Editing a helical minibinder against a conjugal transfer protein

The starting design is a 74-residue minibinder with two helices, modelled against a TrbM/KikA/MpfK family conjugal transfer protein, or possibly one domain of it, from an uncultured Campylobacter species.

Target: MKKLNLFLVGCMFSAVSAFAEAADQLELLQGDKRLACEAILCLSSSEKPAECKPSLHRYFSIKAKKWKNTLKARNNFLKLCPMGQEGEKDEQFTKLRDEILTNLNNPCDVNNLNSNIEYTNDKGKYLNQKNITAKFARVSPKLEGTCAALASSAYTNIRPKYVCDQSFWPIADWNRGYSLRLVDKNIYDAMKAKNPSLVEMIIEKDELGGGDKLKNHQSKVRYYVKEPIKKDCWVLQ

Starting design: DEEEEEEEEEEEEEEKERIKNFKRMLKKFMSALRKELKSNKGDEVSEESIKPLLKIVFKFYFFLKRQLKKLKEE

The predicted pose of the binder on its target:
Amino acid sequence: MKKLNLFLVGCMFSAVSAFAEAADQLELLQGDKRLACEAILCLSSSEKPAECKPSLHRYFSIKAKKWKNTLKARNNFLKLCPMGQEGEKDEQFTKLRDEILTNLNNPCDVNNLNSNIEYTNDKGKYLNQKNITAKFARVSPKLEGTCAALASSAYTNIRPKYVCDQSFWPIADWNRGYSLRLVDKNIYDAMKAKNPSLVEMIIEKDELGGGDKLKNHQSKVRYYVKEPIKKDCWVLQ
Amino acid sequence: DEEEEEEEEEEEEEEKERIKNFKRMLKKFMSALRKELKSNKGDEVSEESIKPLLKIVFKFYFFLKRQLKKLKEE
């Protein structure tokens, strides 16, 4: 195998002095040692590039029967990254690695935060998970636990902010992705002319009193504007 | 409003400090990797074996550079 291609590492080598020596030594970062270093960086960053997938998959696949043993095994994995005496003496780094990152159950990023959905039933009671009784939903506005601890760490750029109004949405509208606002026909026609996908017409049958003497059912037409439900509530600053 | 303007300046300085701290951690990772490389000799290096770590470090470096540029423009 040839020595490391110096072209690929040019930007990094302003901090590293010997390209050929560095290239010869990087083979020692194969396997779990490399993945541990990548996991620490990827868990601490607000961005998760595709190159993070293997390390995060390896890390979160570490599971034991008891949660306490899972945490110990994950911490031992992160410690495989060779930080040396200088890194081990850095209290802010060891707190990040051993207390904050070890206790994360999922990556603390906006995709995971926006996937945390709160459901309530028809009486407003919170549900542990989505089930048949779910009547309302929203993206959870809570930043708690280890993700909050990570956001306060000195060694991360993760700064999530909730930008939605915290409203709950009827489950039918939530699943559909928009609510319907009743409007006059003239507003409907004007908006349909701009873009037909912005509006919806619903034809409802009205049955008039008077029994079986009426052969024609009157249809009542209702005109609506579609209002998208914002679900990208967590953003990074 | 003088109180609101002062609060914005504190938030901007705190964010710059957090970015500098993350950049310092990235430099600590590079320093530790260099020391590990010097203490553990190998016969050869595969470009494919180091590429994933280098891509991650490279992307984080430019991400931090963009964050700092954004703060300086304010």
């Amino acid at each position: 195998m040839k020595k490391l291609n110096l072209f690929l590492v040019g930007c990094m080598f302003s901090a590293v002095s010997a390209f050929a020596e560095a290239a010869d030594q990087l083979e020692l970062l194969q396997g779990d040692k490399r993945l541990a270093c990548e996991a620490i960086l990827c868990l601490s960053s607000s961005e998760k590039p595709a190159e993070c997938k293997p390390s995060l998959h390896r890390y979160f696949s570490i599971k034991a029967k008891k949660w306490k043993n899972t945490l110990k095994a994950r911490n031992n994995f992160l410690k495989l990254c060779p930080m040396g005496q200088e890194g081990e003496k850095d209290e802010q780094f060891t707190k990040l690695r051993d207390e904050i990152l070890t206790n994360l159950n999922n990556p603390c990023d906006v995709n995971n935060l926006n996937s945390n959905i709160e459901y309530t039933n028809d009486k407003g009671k919170y549900l542990n998970q989505k089930n048949i009784t779910a009547k309302f939903a929203r993206v959870s506005p809570k930043l708690e636990g280890t993700c909050a601890a990570l956001a306060s760490s000195a060694y991360t750029n993760i700064r999530p902010k909730y930008v939605c109004d915290q409203s709950f949405w009827p489950i039918a509208d939530w699943n559909r992705g928009y609510s319907l606002r009743l409007v006059d026909k003239n507003i409907y026609d004007a908006m349909k002319a701009k873009n037909p996908s912005l509006v919806e017409m619903i034809i409802e049958k009205d049955e008039l009193g008077g029994g079986d003497k009426l052969k024609n059912h009157q249809s009542k037409v209702r005109y609506y504007v579609k209002e998208p439900i914002k679900k990208d509530c967590w953003v990074l600053q | 409003d003088e109180e609101e303007e002062e609060e914005e300046e504190e938030e901007e300085e705190e964010e710059k400090e957090r970015i500098k701290n993350f950049k310092r951690m990235l430099k600590k990772f590079m320093s530790a990797l260099r020391k590990e490389l010097k203490s553990n000799k190998g016969d050869e290096v595969s470009e494919e074996s180091i590429k994933p770590l280098l891509k991650i470090v490279f992307k984080f470096y430019f991400f931090l550079k963009r964050q700092l540029k954004k703060l300086k423009e304010e």

The binder's first helix lays F22, M25 and F29 across a largely nonpolar target surface that includes L41, F93 and Y155. Its second helix sets I56 and F60 against the target's L41 and C42, with salt bridges nearby. Every structure and binding effect here comes from computation, and none is measured. Each design is compared with the reference, the best design up to that point.

1. Q: The binder's R34 rests against the target's V16. If R34K were built, would it beat the reference? A: Probably not; they would be about even. Lysine keeps the positive charge, but its placement is uncertain, so no contacts explain the tie.

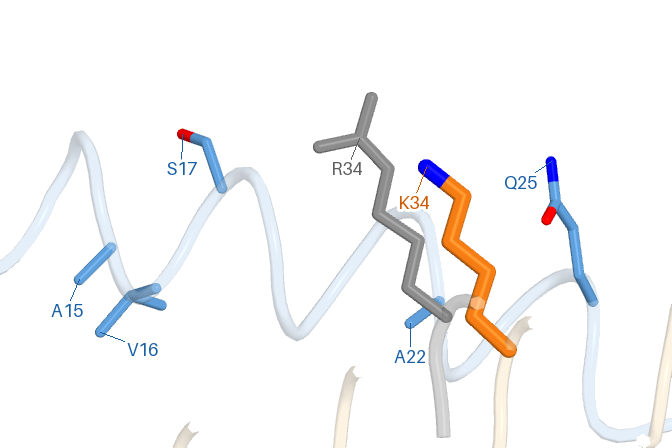
R34K near target residues A15, V16 and S17, with the old side chain gray, the new one orange and target residues blue. Here and below, any dashes link polar atoms that lie close in one sampled model; the description keeps to bonds found in a majority of the models.

2. Q: After R34V puts a short, branched side chain at that same contact, how well does the binder bind? A: Probably about as well as before. Valine finds no steady partner, the pose shifts, and the binder's R24 loses its hydrogen bond to the target's Y155. Arginine seems dispensable at position 34.

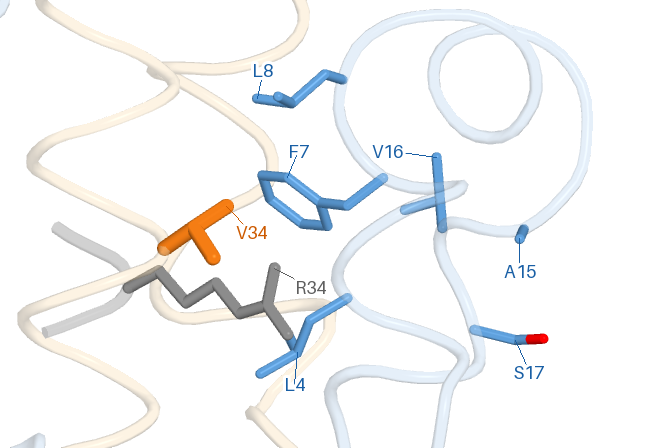
R34V with target residues A15, V16 and S17.

3. Q: In the second helix, L53 touches the target's E38 and shares a backbone hydrogen bond with it. Is L53V predicted to bind more tightly or more loosely? A: More tightly, and it becomes the reference. The hydrogen bond goes, but valine meets the target's R34, C37 and E38 in a shifted pose. The binder's E36 gains a salt bridge to the target's K33, while its R24 leaves the target's Y155. The smaller side chain may let the helix settle better.

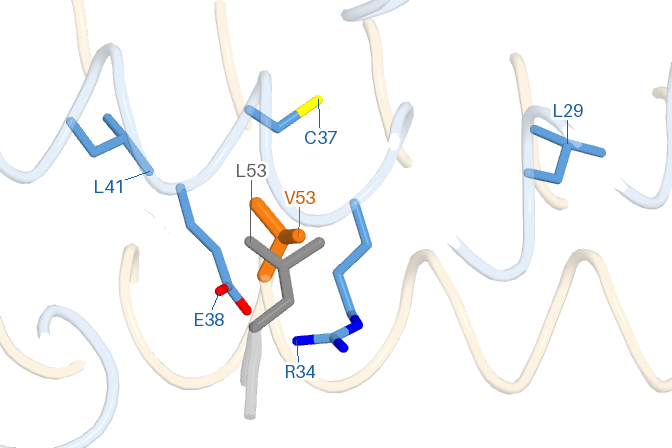
L53V with target residues R34, C37 and E38.

4. Q: The binder's F60 lies on the target's L41, S45 and P49. Does F60L raise predicted binding? A: It doesn't; binding is about flat, and F60 stays. Leucine keeps those partners and adds the target's E47, suggesting that nonpolar bulk serves here without a ring.

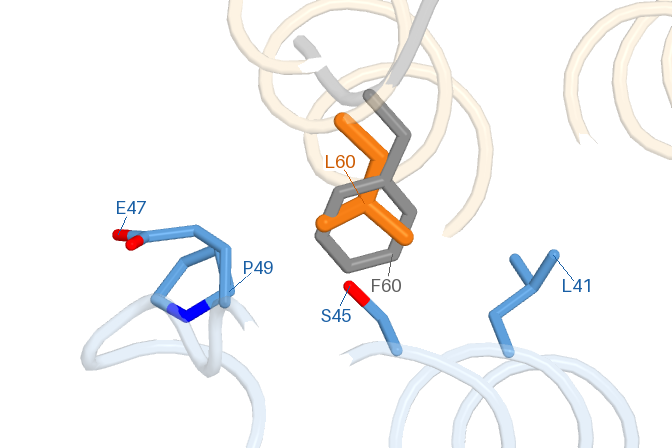
F60L with target residues L41, S45, E47 and P49.

5. Q: The binder's K28 forms a salt bridge with the target's D90. Should K28P bind worse than the reference? A: Yes, far worse by prediction. No reliable pose emerges. Proline removes the charge and lacks the backbone NH that a helix needs, so either could be responsible.

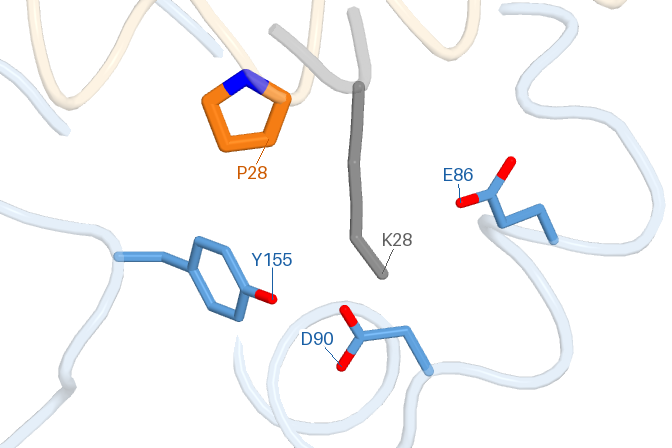
K28P with target residues E86, D90 and Y155.

6. Q: The binder's S49 touches the target's Q30. Would S49D outdo the reference? A: Most likely, yes, and it joins L53V in the new reference. Aspartate lies against the target's R34, where negative charge plausibly helps, although no salt bridge appears between them. The binder's E44 replaces E36 as the partner of the target's K33, and the binder's V45 gains contact with the target's K33 and P82.

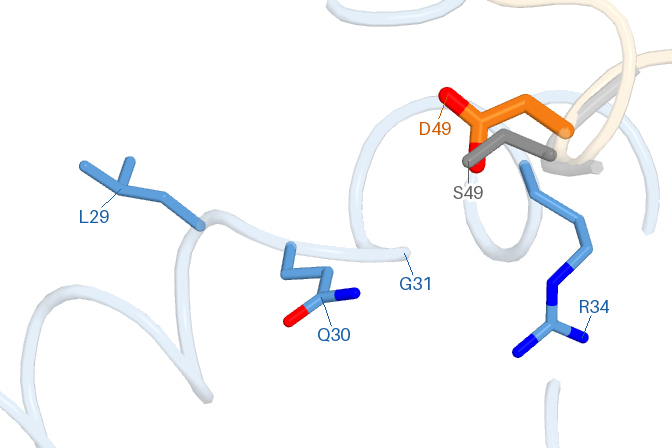
S49D with target residues Q30 and R34.

7. Q: The binder's L33 only grazes the target's C37 and P82. How well does it bind after L33I? A: Probably far less well. Isoleucine does rest on C37, while the binder's V45 loses the target's K33. These contacts hardly explain so large a drop; branching next to the backbone may disturb the helix.

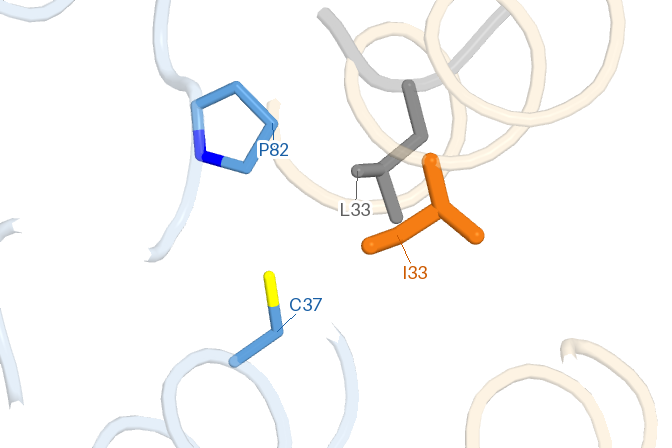
L33I with target residues C37 and P82.

8. Q: In the present reference, M25 leans on the target's Y155. Is M25I expected to tighten binding or loosen it? A: Loosen it, by a wide margin. The variant cannot be placed with confidence. Isoleucine is also nonpolar, but it may lack the reach this site needs.

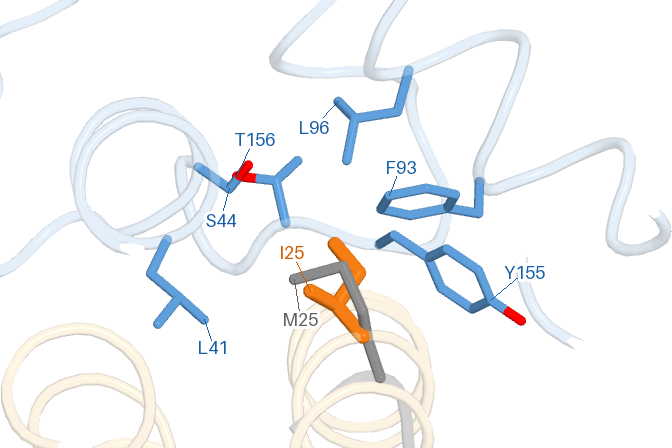
M25I laid onto the earlier design's pose, with target residues F93, L96 and Y155.

9. Q: The binder's E11 just brushes the target's R159. Does E11K improve predicted binding? A: It doesn't; it lowers it sharply. Lysine makes no lasting target contact, and the binder's V45 leaves the target's K33. Reversing the charge near an arginine may cause repulsion, even without close contact.

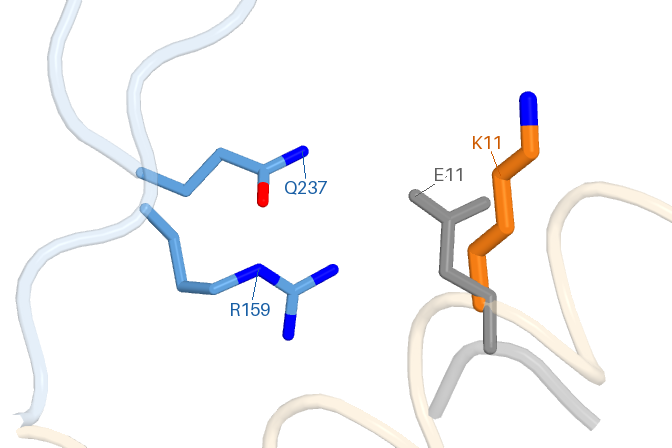
E11K with target residues R159 and Q237.

10. Q: The binder's L64 sits against the target's N157. Should we expect weaker binding from L64I? A: Yes, much weaker in the prediction. Isoleucine holds no steady contact, and the binder also loses R18's hydrogen bond to the backbone of the target's A151 and E44's salt bridge to the target's K33. Such scattered losses suggest that the altered shape affects how the whole binder sits.

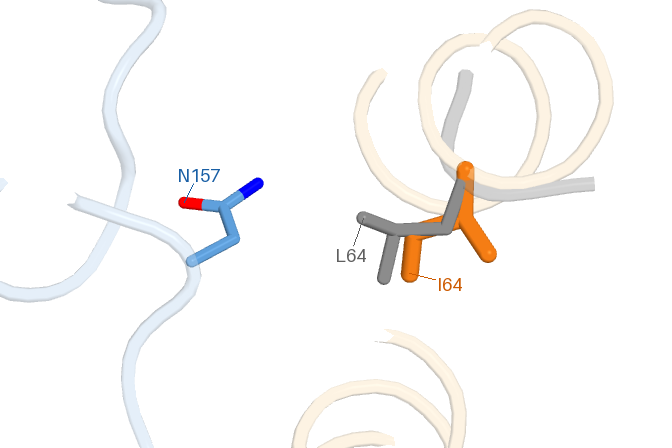
L64I with target residue N157.

11. Q: M25A trims the methionine touching the target's Y155 to a methyl group. Would that design beat the reference? A: Probably not; it would fall far short. Alanine still touches Y155, but the pose shifts. The binder's K28 gains a hydrogen bond to Y155, while its K28 and E15 lose salt bridges to the target's D90 and R159, respectively. Again, a shorter side chain seems to leave the site underfilled.

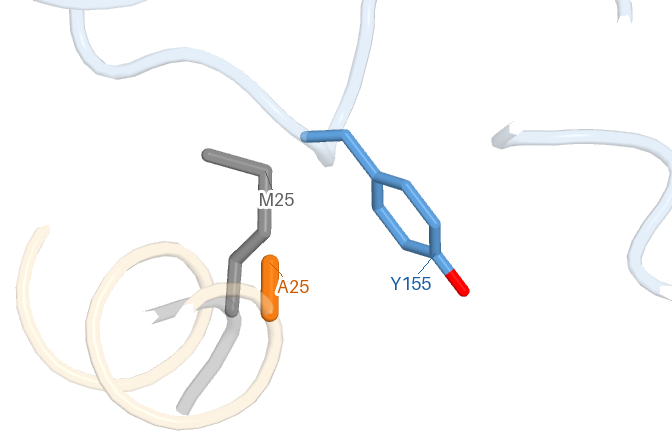
M25A with target residue Y155, the old binder laid onto the new pose.

12. Q: The binder's F63 rests on the target's E47. Where does F63L leave binding? A: Probably far below the reference. The modelled pose is unreliable. The broad ring may cover this edge of the site in a way leucine cannot, though the same swap is tolerated at position 60.

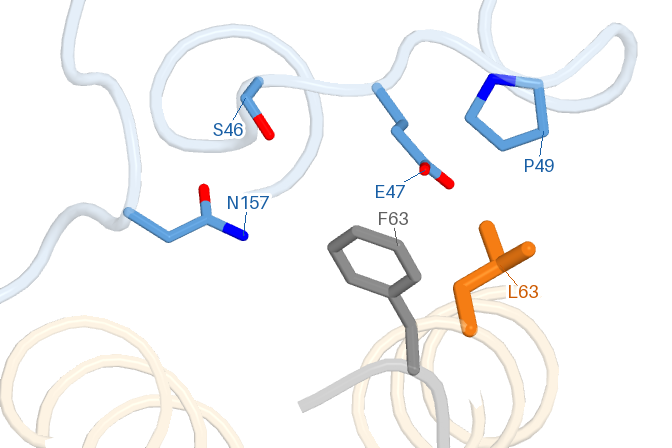
F63L with target residues S46, E47 and P49.

13. Q: The binder's F22 nestles among the target's S44, S45, Y155, T156 and N157. Does F22I bind more tightly or more loosely? A: Much more loosely, the prediction says. No trustworthy pose remains. A flat ring probably bridges these two stretches of target better than a compact, branched side chain.

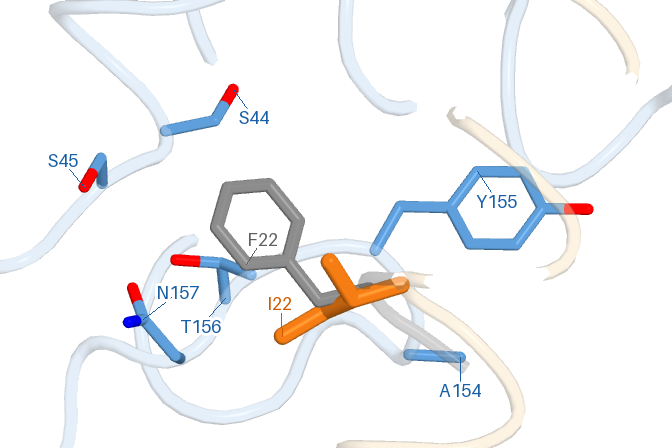
F22I laid onto the earlier design's pose, with target residues S44, S45, Y155, T156 and N157.

14. Q: The binder's R18 hydrogen-bonds to the backbone of the target's A151 and lies against the target's R159, a like charge. Does R18L raise computed binding? A: It doesn't; binding falls steeply. The pose is uncertain. Leucine removes any repulsion, but arginine's length and ability to donate hydrogen bonds may matter more.

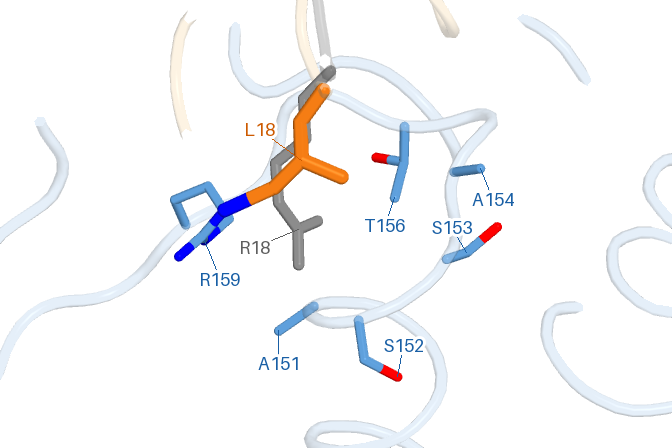
R18L with target residues A151 and R159.

15. Q: M25F replaces the methionine on the target's Y155 with an aromatic ring. Should it bind worse than the reference? A: No, it is predicted to bind far better, and it becomes the reference. Phenylalanine reaches the target's F93 and L96 as well as Y155, and the binder's K28 gains a hydrogen bond to Y155. The gain comes despite losing the binder's E15 salt bridge and R18 hydrogen bond. The ring probably fills a nonpolar hollow that methionine fills only partly, and isoleucine and alanine poorly.

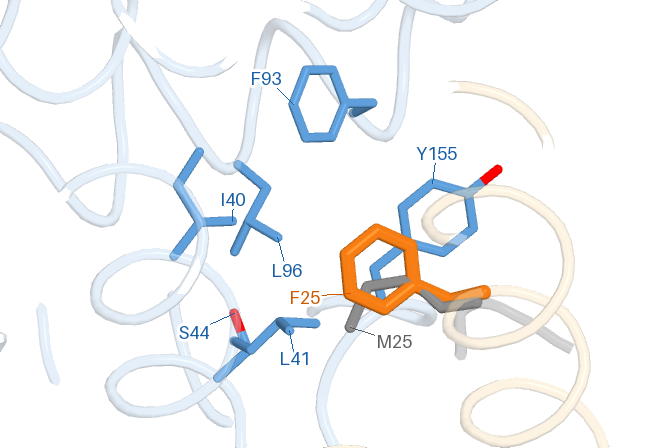
M25F with target residues F93, L96 and Y155, the old binder laid onto the new pose.

16. Q: In the loop between the helices, D43 shares a backbone hydrogen bond with the target's K33. Would D43K surpass the reference? A: Probably not; they would be about level, so D43 stays. Lysine only skims K33, which suggests that neither the bond nor the negative charge is essential.

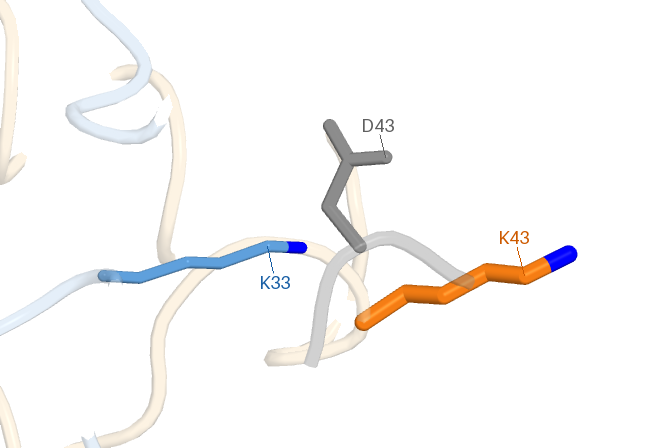
D43K with target residue K33.

The best design carries L53V, S49D and M25F. It is predicted to bind far better than the start, with a confidently modelled interface.

Final design: DEEEEEEEEEEEEEEKERIKNFKRFLKKFMSALRKELKSNKGDEVSEEDIKPVLKIVFKFYFFLKRQLKKLKEE

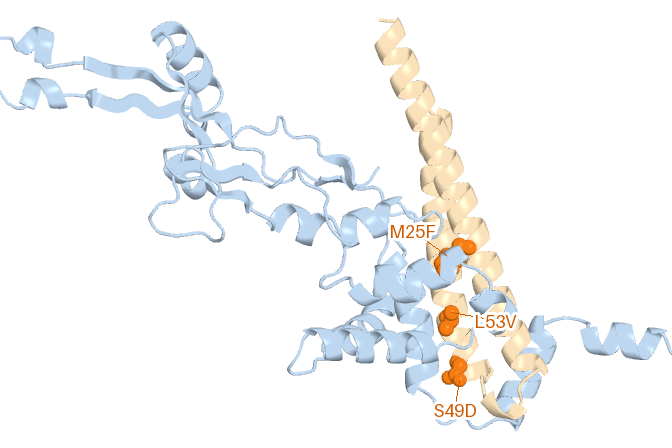
The whole final complex, target pale blue and binder pale orange, with side chains that differ from the start as orange spheres.

What does this target want? The predictions favor aromatic rings at binder positions 22 and 25, on either side of a shared contact with the target's Y155, and at 63, against the target's E47. The binder's F29 and I56 also cover much of the site, though neither is varied here. Position 60 takes phenylalanine or leucine, while 33 and 64 prefer leucine to isoleucine.

Around that core, the predictions favor arginine at binder position 18, glutamate at 11, lysine at 28 near the target's D90, and aspartate at 49 beside the target's R34. Valine is favored at 53, although it has no steady target contact in the final model. Binder positions 34 and 43 appear tolerant. The predictions argue against proline at 28, positive charge at 11, leucine at 18, and smaller side chains at 22, 25 or 63.